User: The target is a cupin domain-containing protein from Bacillota.

Target sequence: MIAKKEARSYVYVIKGVRRKTLAVGDKGLMSQFLLEEGAVLPLHSHPHEQIGYLQSGEIVLVIGEEEHLLQAGDSWAIPADMPHAARAVKDSAALEVFMPVRQDYLD

Starting minibinder sequence: GERERLREIVRAIFDLKREGRSLKEIHDAVMERFGISKEKTITLALIAGYVLMKTPDASPEEAEAELIAYLDENYADMALRMD

Advisor: The structures here are computed, not measured, so read every effect on binding as a prediction.

User: What does I42K/Y70V do to the binder in the first round?

Advisor: The modelled interaction gets much weaker. In the starting binder, Ile42 rests against target Leu43 and Val62, while Tyr70 hydrogen-bonds to the backbone of target Gly38. The variant cannot be placed reliably. A charged lysine probably suits that hydrophobic patch poorly, though the two mutations are not separated. The starting design remains the parent sequence.

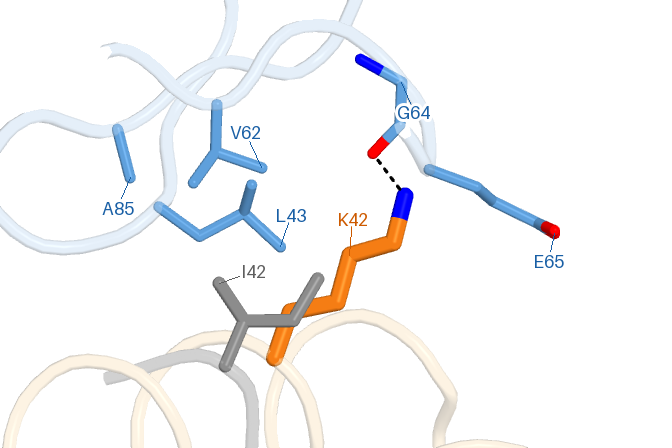
I42K beside target Leu43, Val62 and Glu65, with the old side chain gray, the new one orange and target residues blue. Throughout, dashed lines are the polar contacts of just the one model drawn; the text counts only contacts that most of the models share.

User: What about K17R/E39D/L46T/Y75L?

Advisor: This greatly weakens the modelled interaction, leaving no dependable binding position, and the set is dropped. Binder Leu46, on helix 3, normally sits against target strand residues Val40, Val62, Ala85, Ala86 and Arg87, which a smaller, polar threonine may cover poorly. But the binder also changes at Glu39, against target Leu43, at Tyr75, against target Val40 and Pro42, and at Lys17, near target Glu67, so no single mutation takes the blame.

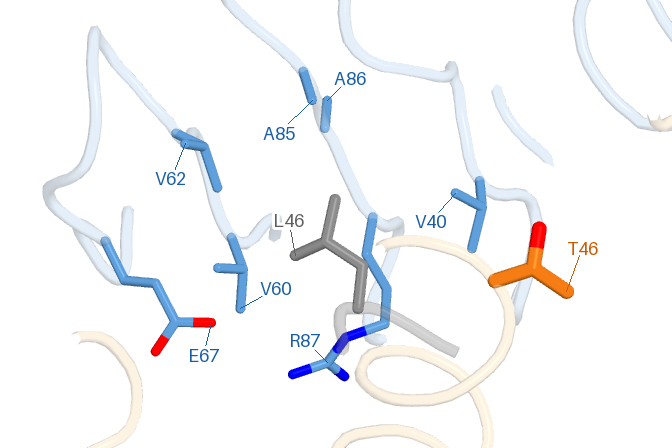
L46T laid onto the earlier design's pose, among target Val40, Val62, Ala85 and Arg87.

User: How does T43M/G49Q fare?

Advisor: The modelled interaction becomes far weaker, so the parent sequence stays. On binder helix 3, Thr43 only grazes target Val40, Pro42 and Leu43, and Gly49 just reaches target Arg87. Longer side chains might crowd the helix away from the target, but there is no trustworthy placement of the variant to confirm that.

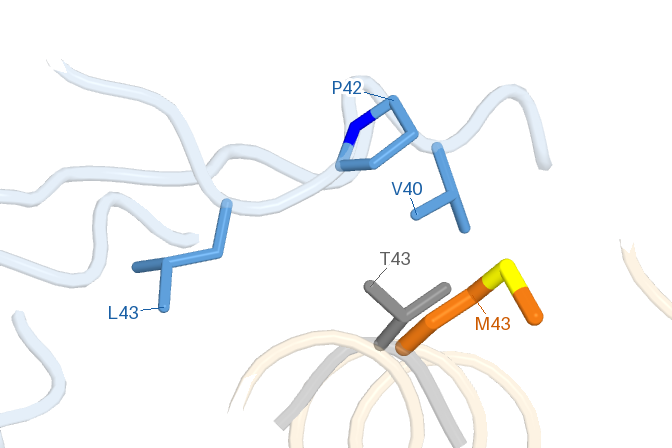
T43M next to target Val40, Pro42 and Leu43.

User: And I42V/L46I/I47V/G49I?

Advisor: Again the modelled interaction is much weaker, and nothing carries forward. Binder Ile42, Leu46 and Ile47 together cover target Val40, Leu43 and Val62, whereas the variant finds no convincing fit. Its new residues are all hydrophobic, which suggests that shape matters too. Each branches close to the backbone, which can alter packing and is less favorable in a helix than leucine's shape.

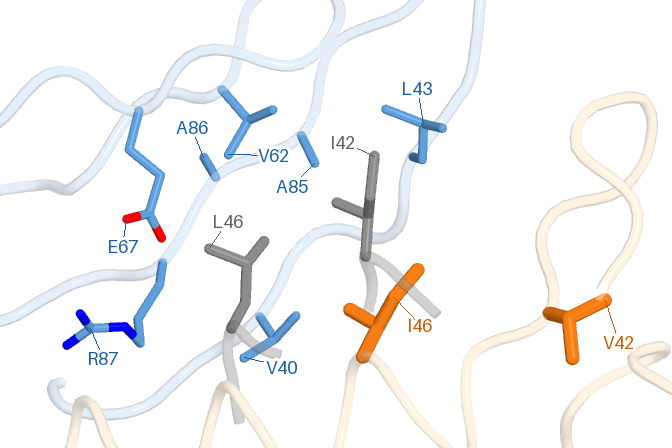
L46I and I42V laid onto the earlier design's pose, facing target Val40, Leu43, Val62 and Arg87.

User: What happens with L23I?

Advisor: The modelled interaction is about unchanged. Binder Leu23, on helix 2, touches target Val62, Glu65 and Glu67. Isoleucine touches target Glu65 and Glu66 instead, and binder Lys24 gains a salt bridge to that Glu65. The gains and losses may cancel. The parent sequence keeps leucine.

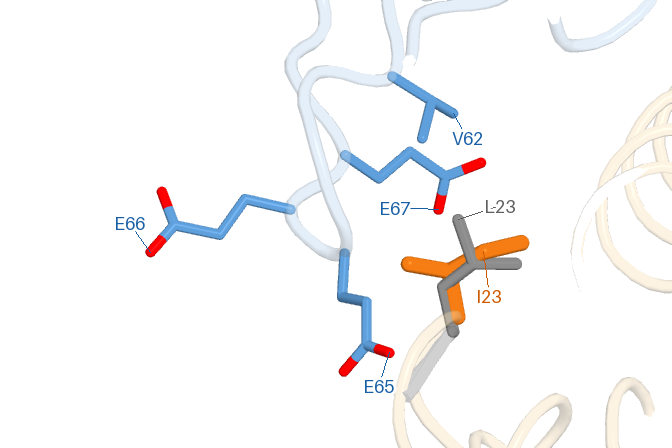
L23I with target Val62, Glu65, Glu66 and Glu67.

User: What does L46F do?

Advisor: It weakens the modelled interaction and is not kept. Binder Leu46 nestles against target Val40, Val62 and Ala85 and makes a backbone hydrogen bond with target Arg87. With phenylalanine, the binder's position becomes uncertain. Since this mutation comes alone, it suggests that the site accommodates leucine better than a larger, rigid ring.

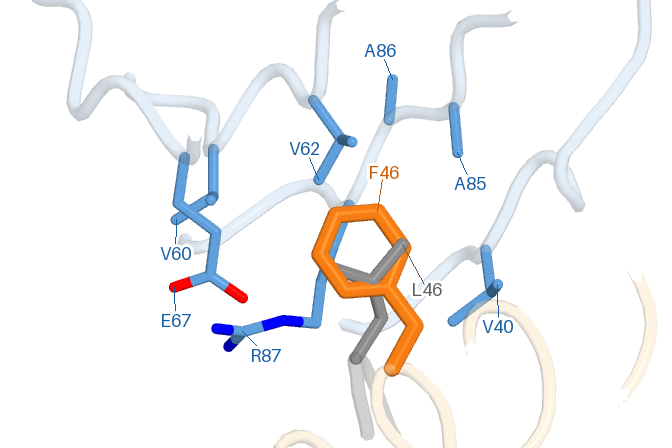
L46F among target Val40, Val62, Ala85 and Arg87.

User: What about K17R by itself?

Advisor: The modelled interaction gets stronger. Lys17, on binder helix 1, hardly reaches target Glu67, but arginine forms a salt bridge with it. Its longer reach and broad charged group probably make the pairing easier. The gain comes even though binder Ile42 loses contact with target Val62, and K17R joins the parent sequence.

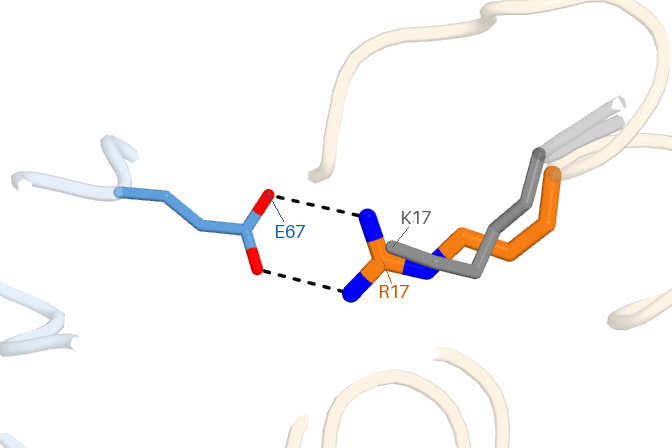
K17R and target Glu67.

User: How does the round with L23Y/E39M go?

Advisor: It gives a far weaker modelled interaction, and both mutations are discarded. Binder Leu23 lies against target Val62, Glu65 and Glu67, and binder Glu39 against target Leu43. The variant has no reliable bound arrangement. Tyrosine may be too bulky for the space leucine occupies, although methionine could also contribute.

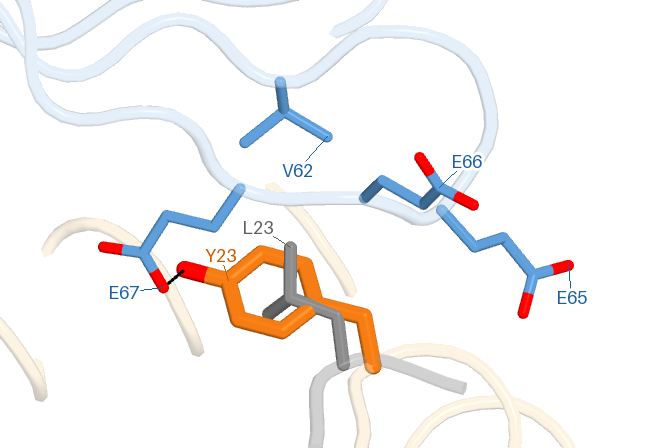
L23Y near target Val62, Glu65 and Glu67.

User: And E39K/M53D?

Advisor: With this pair the modelled interaction strengthens, and both enter the parent sequence. On binder helix 3, Met53 touches target Val89, whereas Asp53 makes a salt bridge with target Arg87. Binder Lys39 leans on target Leu43 just as glutamate does, and binder Tyr75 loses contact with target Val40. The new charge pair is a plausible cause, but neither mutation is tested alone.

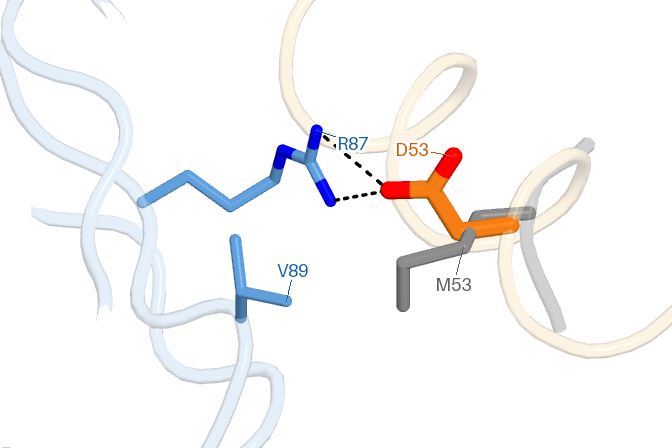
M53D beside target Arg87 and Val89.

User: What comes of I42W?

Advisor: The modelled interaction weakens sharply, so isoleucine stays. Binder Ile42 now touches only target Leu43, and tryptophan extends that to target Val62 and Glu65. Binder Asn74 also picks up target Lys15. However, binder His27 loses its hydrogen bond to target Glu65, binder Lys38 stops packing against that glutamate, and binder Tyr50 leaves target Arg87. The large double ring seems to win its contacts at the expense of others.

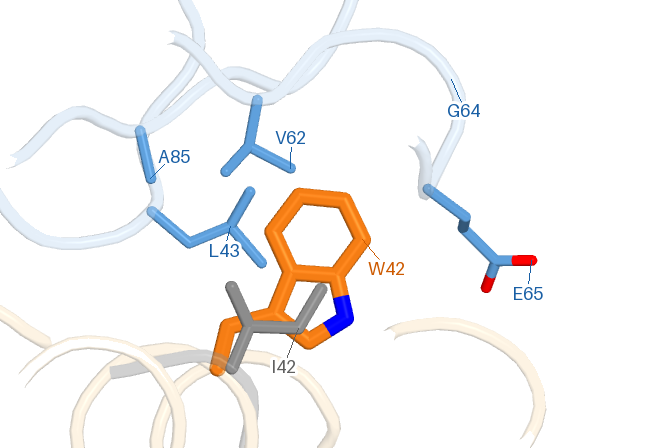
I42W facing target Leu43, Val62 and Glu65.

User: What is the effect of I47R/K54I?

Advisor: The modelled interaction gets weaker, and the pair is set aside. Binder Arg47 keeps isoleucine's contact with target Val40 and adds a hydrogen bond to the backbone of target Gly38, while binder Tyr70 loses its bonds to the backbone of both. Replacing binder Lys54 removes a salt bridge with target Glu37, which isoleucine only brushes, though binder Tyr50 now touches and hydrogen-bonds to it. The lost charge pair may outweigh these gains.

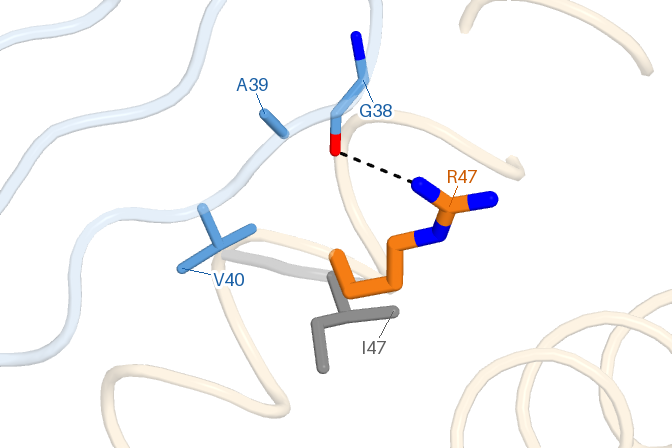
I47R alongside target Gly38, Ala39 and Val40.

User: What about R21K?

Advisor: The modelled interaction holds steady. Position 21 lies in a binder loop, and neither arginine nor lysine makes lasting contact with the target, which likely explains the indifference. The parent sequence retains Arg21.

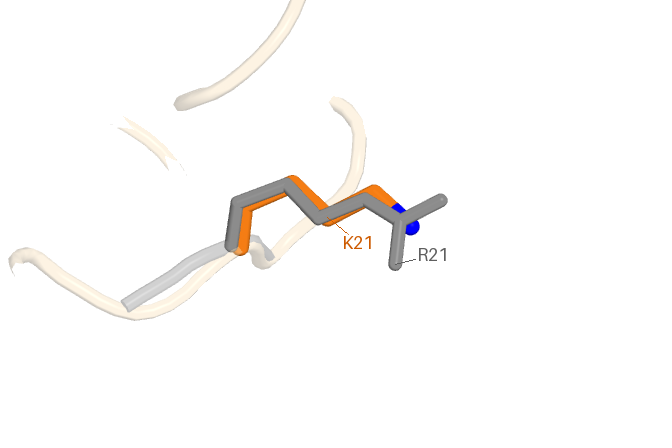
R21K, with no target residue close enough to be drawn.

User: How does L23K/H27R turn out?

Advisor: A much weaker modelled interaction results, and neither mutation is kept. On binder helix 2, Leu23 contacts target Val62, Glu65 and Glu67, and His27 touches and hydrogen-bonds to target Glu65. Positive charges might seem to suit those glutamates, yet the variant cannot be positioned with confidence. Losing leucine's nonpolar fit, or crowding charges near binder Arg17 and Lys24, could be responsible.

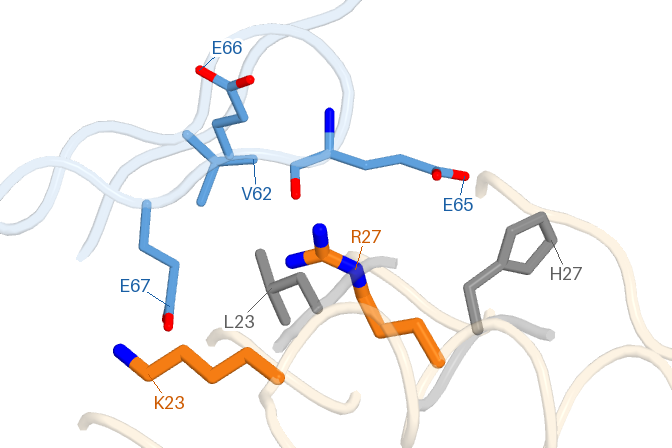
L23K and H27R laid onto the earlier design's pose, by target Val62, Glu65 and Glu67.

User: And K38F?

Advisor: This makes the modelled interaction weaker, so Lys38 remains. On binder helix 3, the lysine lies against target Leu43 and Glu65 and forms a salt bridge with the latter. Phenylalanine still touches both but cannot pair with the charge, which points to the salt bridge as the useful feature.

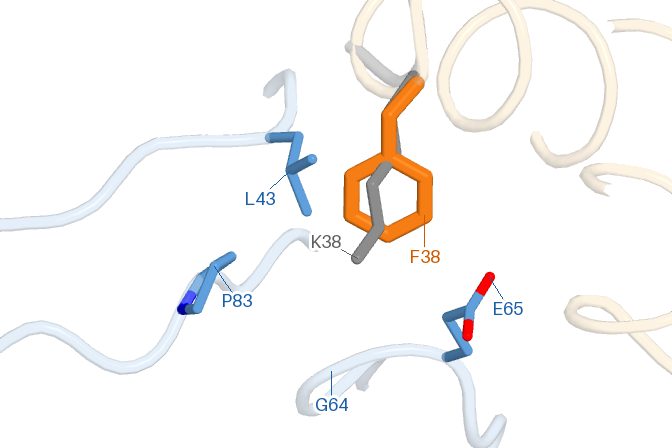
K38F with target Leu43, Gly64, Glu65 and Pro83.

User: What does Y70R change?

Advisor: The modelled interaction stays about level. Tyr70, on binder helix 4, hydrogen-bonds to the backbone of target Gly38 and Val40, whereas arginine merely skims Gly38. Binder Tyr50 gains packing and a hydrogen bond with target Glu37, which may compensate. The parent sequence keeps tyrosine, though its bonds appear replaceable.

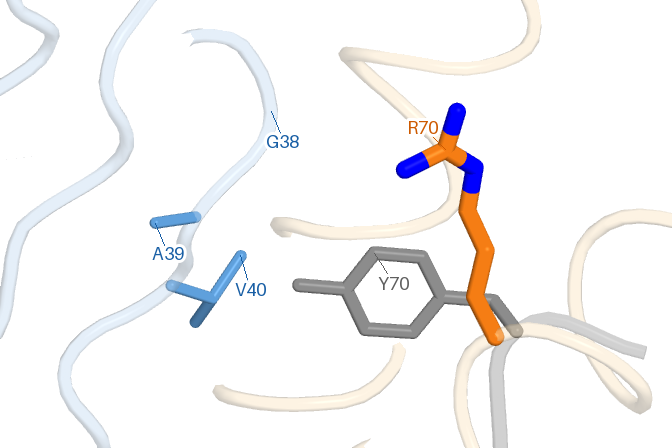
Y70R near target Gly38, Ala39 and Val40.

User: What happens with F34Y/I42F/D53E/Y75I?

Advisor: The modelled interaction grows stronger, and all four mutations pass into the parent sequence. Binder Phe42 reaches target Val62 and Glu65 as well as the Leu43 that isoleucine touches. As with tryptophan, binder His27 loses its hydrogen bond to target Glu65, but here binder Lys38 and Tyr50 keep their contacts. Binder Glu53 preserves aspartate's salt bridge with target Arg87, and binder positions 34 and 75 have no persistent target contact before or after. A better fit at 42 is a reasonable inference, but this round does not isolate it.

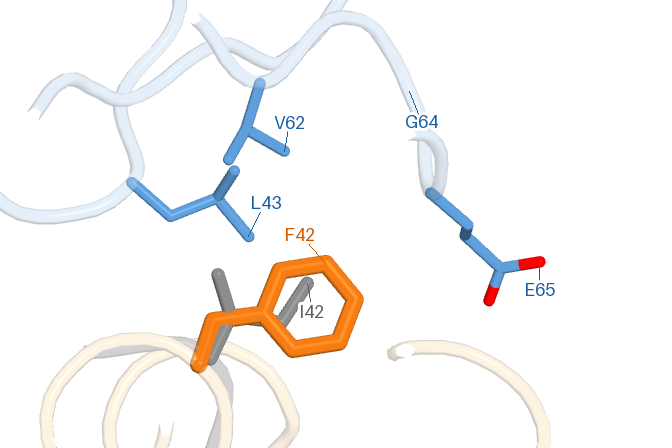
I42F against target Leu43, Val62, Gly64 and Glu65.

User: What about R17N/L23V/K39R/G49A?

Advisor: The modelled interaction gets far weaker, and the parent sequence stands. Neutral asparagine cannot keep binder Arg17's salt bridge with target Glu67, and valine has less reach than binder Leu23 toward target Val62. Either could matter, as could changing binder Lys39, against target Leu43, or binder Gly49, near target Arg87. With no credible placement for the variant, the cause stays open.

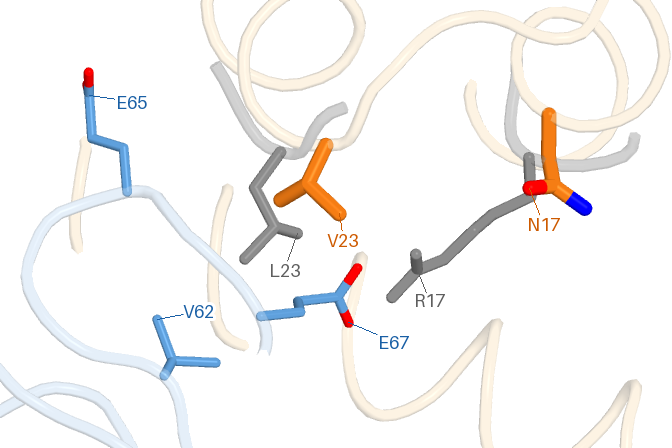
L23V and R17N laid onto the earlier design's pose, near target Val62, Glu65 and Glu67.

User: Which design is best overall?

Advisor: The one carrying K17R/F34Y/E39K/I42F/M53E/Y75I relative to the start. Its modelled interaction is far stronger than the starting binder's, and its interface is predicted with confidence.

Final sequence: GERERLREIVRAIFDLRREGRSLKEIHDAVMERYGISKKKTFTLALIAGYVLEKTPDASPEEAEAELIAYLDENIADMALRMD

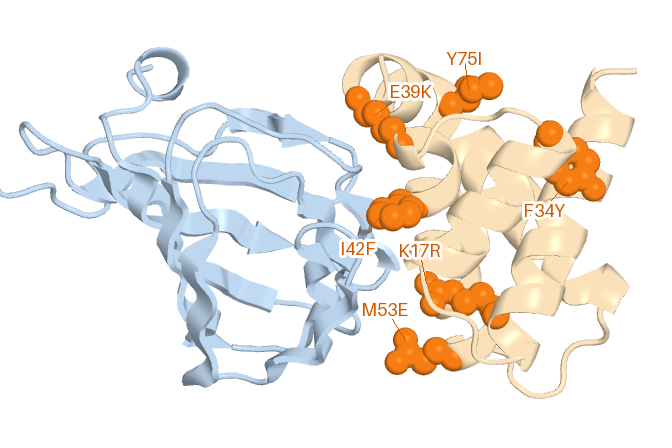
The whole final complex, with the target pale blue, the binder pale orange and side chains that differ from the start as orange spheres.

User: What does this target want from a binder?

Advisor: The predictions favor a closely fitted hydrophobic center over target Val40, Leu43 and Val62. On the binder, that means leucine at 46, phenylalanine or isoleucine at 42, and leucine or isoleucine at 23.

Around it they favor matched charges: binder Arg17 with target Glu67, binder Lys38 with target Glu65, binder Lys54 with target Glu37, and an acidic binder residue at 53 with target Arg87. Single mutations support the first two, while the others rest on combined changes. Binder Tyr50 adds contact with target Gly38 and Arg87, and helix 4 reaches target Tyr12, Ile14, Lys15 and Pro42, though these contacts go largely untested.

The predictions argue against oversized rings, namely tryptophan at binder position 42 and phenylalanine at 46, and against losing the charge at 38. Less certainly, because the mutations come in groups, they disfavor lysine at 23 or 42, threonine or isoleucine at 46, and larger replacements for binder Thr43 and Gly49.